Researcher: The target is a DUF4287 domain-containing protein from Bacteroidota.

Target sequence: MNKINLTAYYATIKKKTGKTPGDFKTLAITKGYFENGILKPTIKAAEVIAWLKADFGLGHGHSLAIYHSLKEDVGQA

Starting minibinder: HNMSRREKRRKFRRISRRLERLIRRIRNEPLSEEERERLLMEMAGDFDELLELKDIREEMGELFNKVLRAAAALDDQ

Predicted structure:
Amino acid sequence: MNKINLTAYYATIKKKTGKTPGDFKTLAITKGYFENGILKPTIKAAEVIAWLKADFGLGHGHSLAIYHSLKEDVGQA
Amino acid sequence: HNMSRREKRRKFRRISRRLERLIRRIRNEPLSEEERERLLMEMAGDFDELLELKDIREEMGELFNKVLRAAAALDDQ
């Protein structure tokens, strides 16, 4: 319980949307949220959550999980 | 430079206490749809501030789990 269990969240998101965190990164890049492979510092969780809820119907927890993946995994590729 | 790290820990504790109060409200109180959205936005803003404190990532993981579960509780609608 004290560790992040994002695997289950990502699996549910894939079942609901057909998309992985990498797919959402690609979409976020197209949306203009990234600069040179890094999530722009001006893009905040609230904006990303609103986008994911509006375009993919994701709930609050799932949207935050995707936001975390965009923030923590960016720039490593 | 210990001064920057000390300041980050103090800010982390302040934000963590605020987040814990928000999480308790989400879990223990009936909330209107407007209140749920407002609390989500407060949590998202606080979470963004915490992400800027990456140097304390161990405490970050535990708090992120709590925030994620609270956001998911909002999805139980």

Modeller: All structures and binding effects here are computed predictions, not measurements.

Researcher: Does the binder's Asp48→Ile variant bind more tightly than the starting sequence?

Modeller: No, predicted binding is weaker. Asp48, in helix 2, hydrogen-bonds to the target's Ala45 backbone and Tyr67. Isoleucine's side chain can make neither bond, which may explain why the variant has no reliable placement.

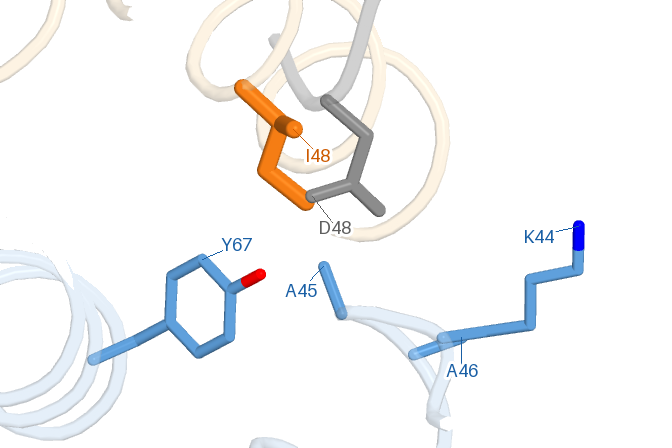
Asp48→Ile near target Lys44, Ala45 and Tyr67, with the old side chain gray, the new one orange and target residues blue. These views use one predicted model apiece and draw its polar contacts as dashes; the discussion ignores those that don't recur across predictions.

Researcher: How does Ala44→Lys, one helical turn earlier, compare?

Modeller: It falls short in predicted affinity. The binder's Ala44 rests against target Ala45, and with lysine the binding arrangement becomes uncertain. A long, charged side chain probably fits poorly there.

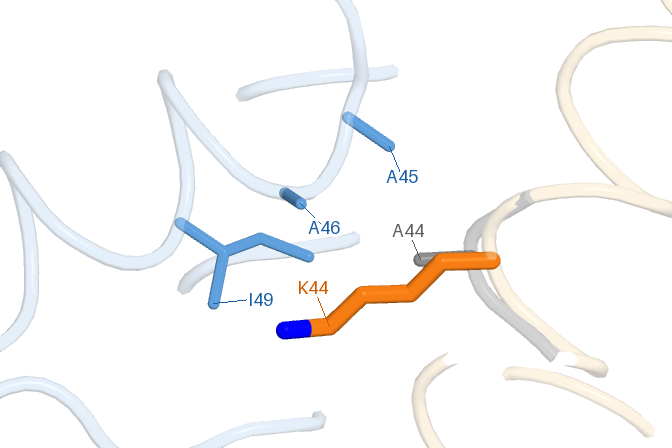
Ala44→Lys beside target Ala45, Ala46 and Ile49.

Researcher: Is Glu62→Tyr with Asp75→Ser, both in helix 3, bad news?

Modeller: Yes, predicted binding drops, and no dependable complex emerges. Binder Glu62 has no lasting target contact, whereas Asp75 lies against target Gly59 and His60, hydrogen-bonding to the His60 side chain and the backbone of His60 and Gly61. Shorter, uncharged serine is the likelier culprit, though neither substitution is tested alone.

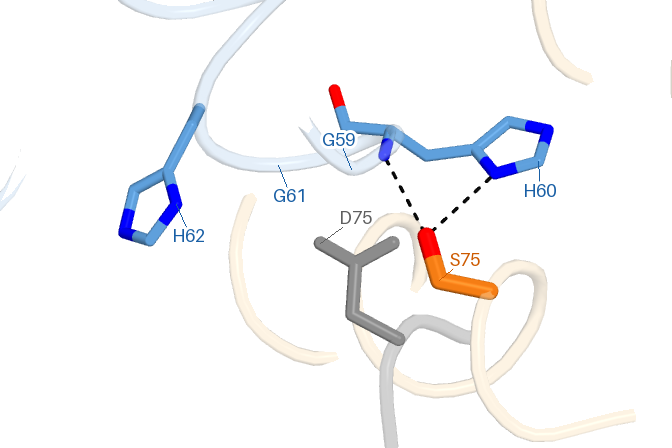
Asp75→Ser beside target Gly59, His60, Gly61 and His62.

Researcher: Should Ala72→Val in helix 3 be avoided?

Modeller: No, it boosts predicted binding. Alanine touches only target Tyr9, while valine also reaches Gly61 and His62, apparently filling spare room. Elsewhere, binder Glu37 gains a hydrogen bond to target His60, while binder Ala44 and Leu74 lose their contacts. This variant becomes the parent sequence.

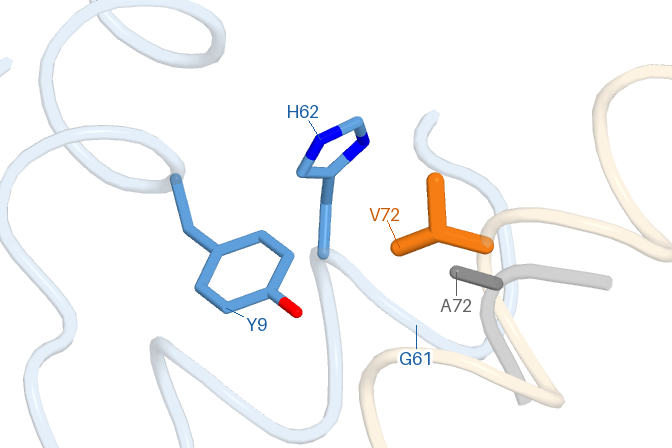
Ala72→Val beside target Tyr9, Gly61 and His62.

Researcher: With Glu37→Gln and Asp75→Tyr as the only differences, would binding remain the same?

Modeller: No, it is predicted to fall sharply, leaving no trustworthy placement. Glu37, in helix 2, forms a salt bridge with target Lys53, which neutral glutamine cannot keep. Bulky tyrosine probably also disrupts Asp75's hydrogen bonds to target His60 and Gly61. Their separate effects are unknown.

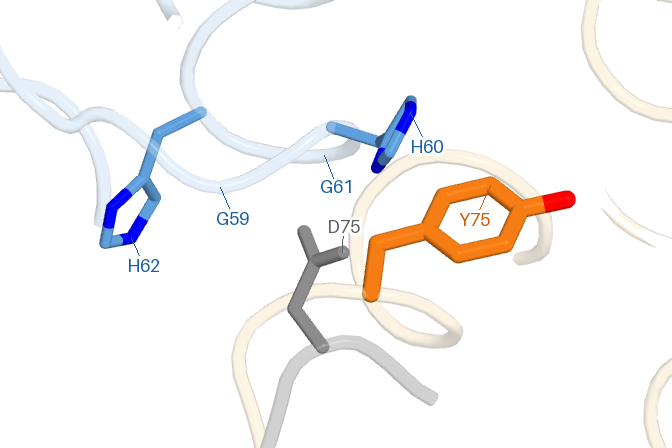
Asp75→Tyr beside target Gly59, His60, Gly61 and His62.

Researcher: Should I expect Asp48→Tyr with Leu68→Asn to leave binding intact, or change it?

Modeller: Expect a large change for the worse, with the complex left in doubt. Tyrosine replaces the compact aspartate bonded to target Ala45 and Tyr67. Polar asparagine replaces a helix 3 leucine nestled against target Tyr9, Leu64 and Ala65. Either could be responsible.

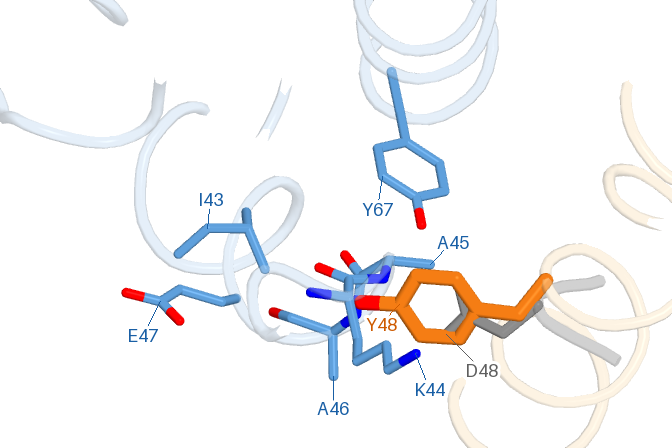
Asp48→Tyr, overlaid on the earlier design's pose, near target Lys44, Ala45 and Tyr67.

Researcher: Does the Asp48→Asn variant bind more tightly than the parent sequence?

Modeller: No, modelled binding is weaker. Asparagine keeps both hydrogen bonds and still touches target Lys44, but loses the snug contact with Ala45 and Tyr67. Binder Glu62 newly touches target Asn2. Since even this close mimic falls short, aspartate's negative charge may matter, perhaps because Lys44 is nearby.

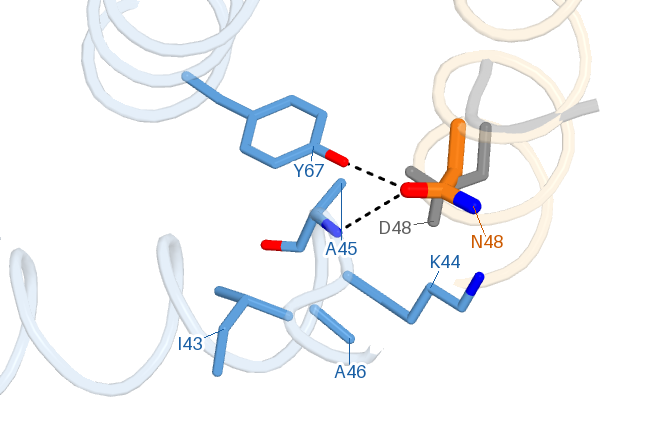
Asp48→Asn near target Lys44, Ala45 and Tyr67.

Researcher: How does Arg69→Asp in helix 3 compare?

Modeller: It outperforms the parent sequence in predicted affinity. Arginine only grazes target Tyr9, whereas aspartate hydrogen-bonds to it through both side chain and backbone. Binder Asn65 also gains contact with target Asn5, including a bond to its backbone. A short acceptor seems to suit the tyrosine's hydroxyl, and Asp69 is carried forward.

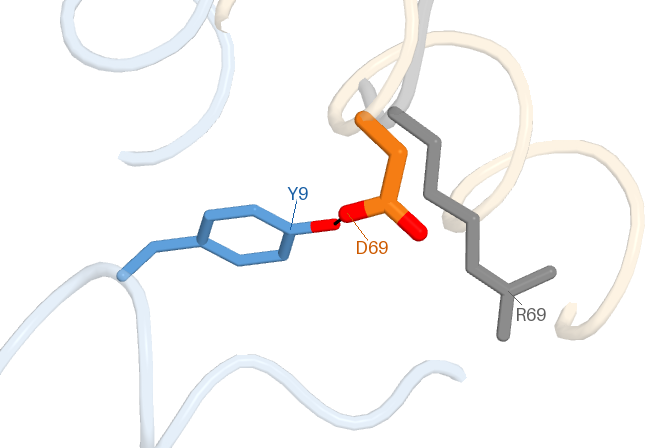
Arg69→Asp beside target Tyr9.

Researcher: Is Glu52→Pro bad news?

Modeller: Yes, predicted binding weakens. Binder Glu52 only brushes target Lys44, and proline makes no persistent contact. So small a loss explains little, but proline lacks a backbone amide hydrogen and may distort helix 2 near Asp48 and Leu51, which both meet the target.

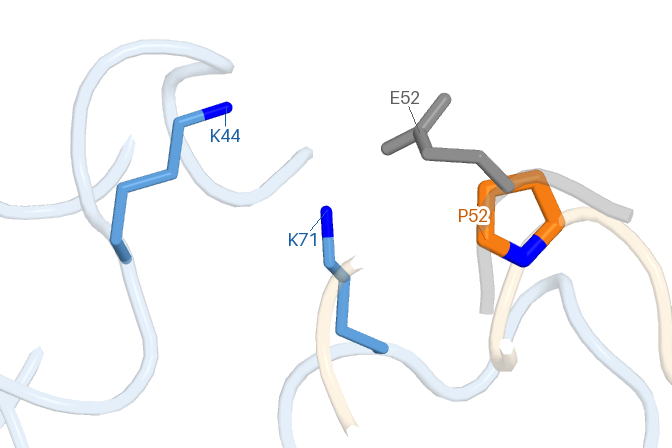
Glu52→Pro near target Lys44 and Lys71.

Researcher: Should the reversion Val72→Ala be avoided?

Modeller: Yes, computed binding drops steeply. Alanine keeps target Tyr9 but loses Gly61 and His62. The bonds from binder Asn65 to target Asn5 and from the Asp69 backbone to Tyr9 also disappear, although binder Ala71 gains contact with target His60. Valine's bulk seems to help seat this stretch of helix.

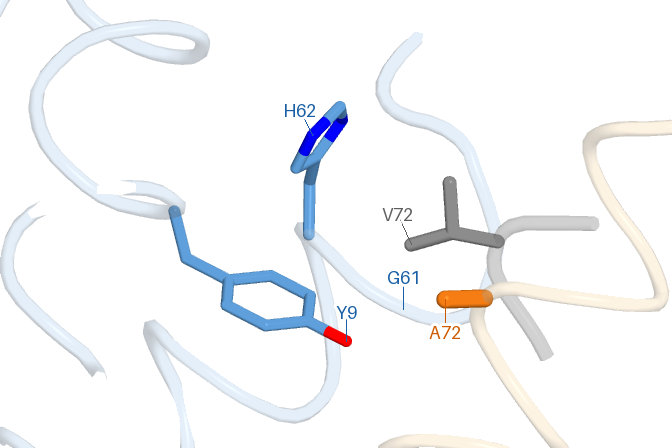
Val72→Ala beside target Tyr9, Gly61 and His62.

Researcher: If Arg57→Lys, in a binder loop, were the only difference, would binding remain the same?

Modeller: Yes, it is predicted to stay about the same. Arginine forms a salt bridge with the target's Glu72, while lysine holds no regular contact, suggesting that this pairing contributes little. The parent sequence keeps arginine.

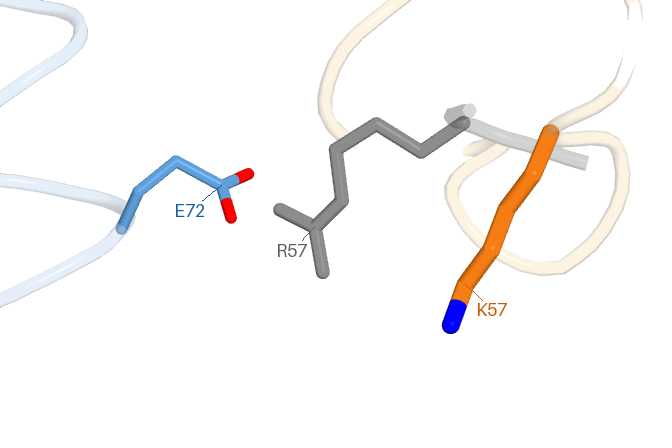
Arg57→Lys near target Glu72.

Researcher: Should I expect the binder's Val72→Glu to leave binding intact?

Modeller: No, expect it to become much weaker. Yet glutamate still touches target Tyr9, Gly61 and His62, and adds hydrogen bonds to His62 and the backbone of Gly61 and His62. Those bonds may not repay the cost of stripping water from a charged group. Alongside the alanine result, this suggests a preference for moderate nonpolar bulk.

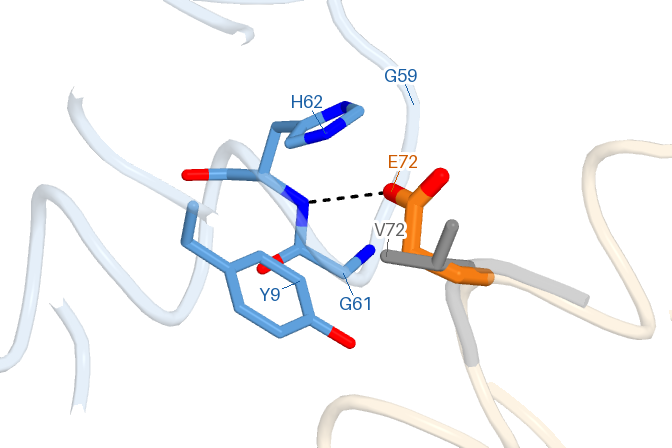
Val72→Glu beside target Tyr9, Gly59, Gly61 and His62.

Researcher: Does the Leu68→Gly variant bind more tightly?

Modeller: No, predicted binding is far weaker, and the binder finds no convincing position. Glycine removes the side chain covering target Tyr9, Leu64 and Ala65, and may loosen helix 3. Losing that hydrophobic contact could also help explain the earlier variant containing Asn68.

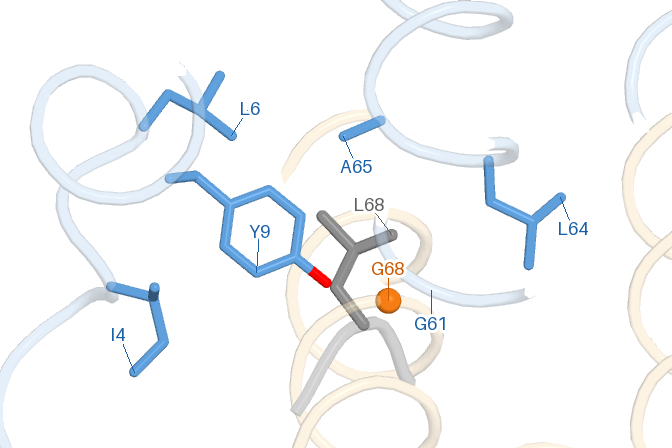
Leu68→Gly near target Leu6, Tyr9, Leu64 and Ala65.

Researcher: How does Phe47→Met in helix 2 compare?

Modeller: It falls short of the parent sequence in the predictions. Phenylalanine sits against target Leu64, Tyr67 and His68, while methionine maintains none of these contacts. Both are hydrophobic, so the broad, rigid ring is probably what counts.

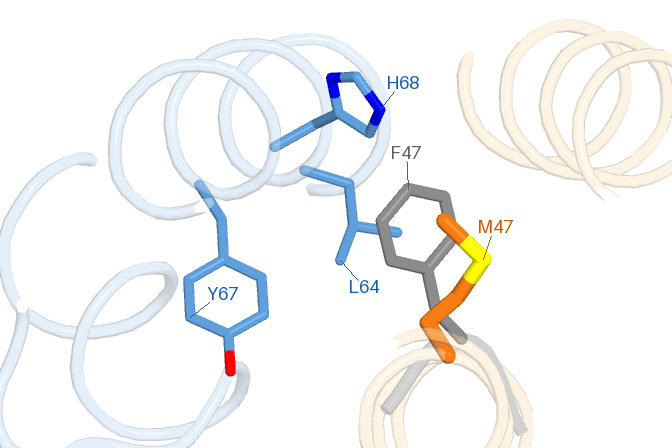
Phe47→Met beside target Leu64, Tyr67 and His68.

Researcher: Is Glu33→Pro with Phe64→Ile bad news?

Modeller: No, it is good news for predicted binding. Binder position 33, in helix 2, has no sustained target contact either way. In helix 3, Phe64 touches target Ile4, whereas isoleucine meets His68. Binder Leu51 also gains His68, while Asn65 loses target Asn5. Better packing around His68 is plausible, but neither substitution can be credited alone. Both enter the parent sequence.

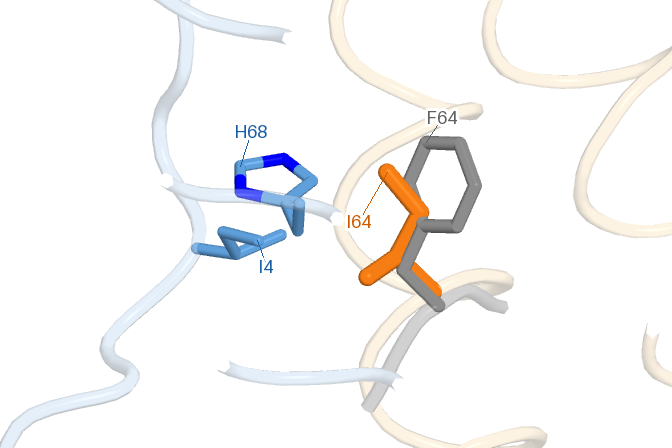
Phe64→Ile near target Ile4 and His68.

Researcher: Should Arg36→Lys with Asn65→Gln be avoided?

Modeller: Not necessarily, since the pair is predicted to be neutral. Neither residue at binder position 36 engages the target consistently. Asn65 bonds to target Tyr9 through its own backbone, whereas glutamine bonds to the target's Asn5 backbone. Binder Leu68's contact and Asp69's backbone bond with Tyr9 also lapse. Gains and losses may cancel, and the parent sequence stays.

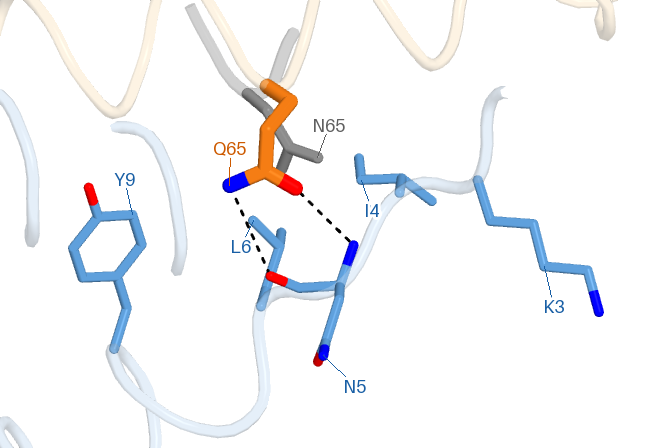
Asn65→Gln near target Ile4, Asn5, Leu6 and Tyr9.

Researcher: With only Ala71→Gln in helix 3, would binding remain the same?

Modeller: No, modelled binding decreases greatly. Alanine scarcely reaches target His60 and Gly61, while glutamine presses against both and Leu64. The added contact does not explain the loss, though the larger polar side chain may crowd the interface or bury an unpaired amide.

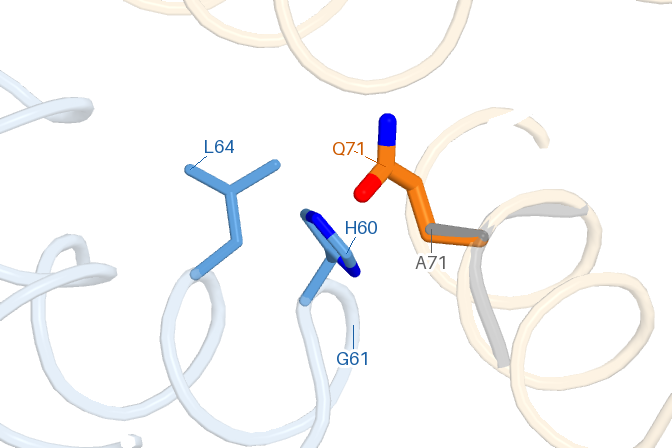
Ala71→Gln beside target His60, Gly61 and Leu64.

Researcher: Should I expect Leu40→Arg in helix 2 to change binding?

Modeller: Yes, for the worse in the predictions. Like leucine, arginine leans on target His60, and it adds a backbone hydrogen bond there. However, it brings positive charge near target Lys53. Binder Glu37 loses its bond to His60, and Met41 loses target Ala46 and Ile49. Repulsion and disturbed packing probably outweigh the gain.

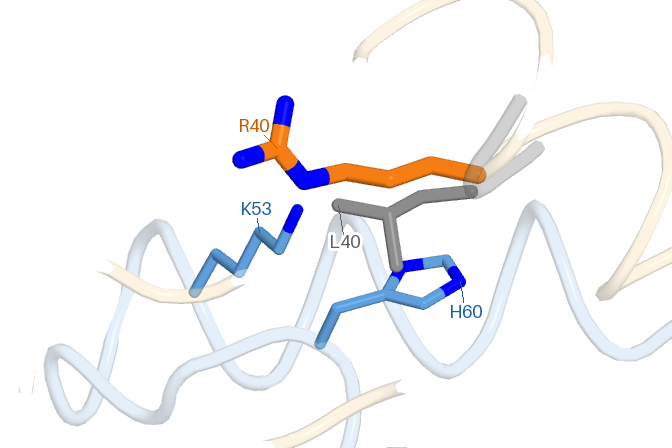
Leu40→Arg near target Lys53 and His60.

Researcher: Which design is best overall?

Modeller: The one combining Glu33→Pro, Phe64→Ile, Arg69→Asp and Ala72→Val. Its interface is confidently modelled, and its predicted binding is far better than the starting sequence's.

Final sequence: HNMSRREKRRKFRRISRRLERLIRRIRNEPLSPEERERLLMEMAGDFDELLELKDIREEMGELINKVLDAAVALDDQ

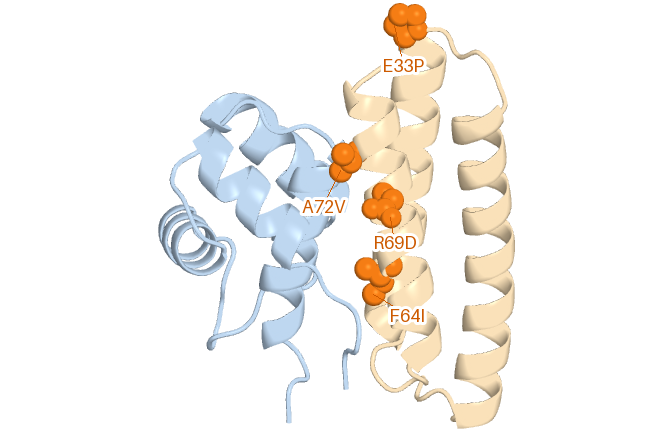
The final complex, with the target pale blue, the binder pale orange and side chains differing from the start as orange spheres.

Researcher: What does this target want from a binder?

Modeller: The predictions favor two helices with closely fitted hydrophobic side chains. Binder position 47 wants an aromatic ring against target Leu64, Tyr67 and His68. Leu68 covers target Tyr9, Leu64 and Ala65, and Val72 suits the space by target Tyr9, Gly61 and His62. Binder Leu40, Met41, Leu51 and Ile64 extend the packing.

Short acidic side chains supply the favored hydrogen bonds: binder Asp48 to target Ala45 and Tyr67, Asp69 to Tyr9, and probably Asp75 to His60 and Gly61, although Asp75 is only changed in paired substitutions.

The predictions favor keeping binder positions 44 and 71 small. They argue against positive charge at 40, proline at 52, glycine at 68, and alanine or glutamate at 72. Extra contacts appear to help only when size and charge also suit the site.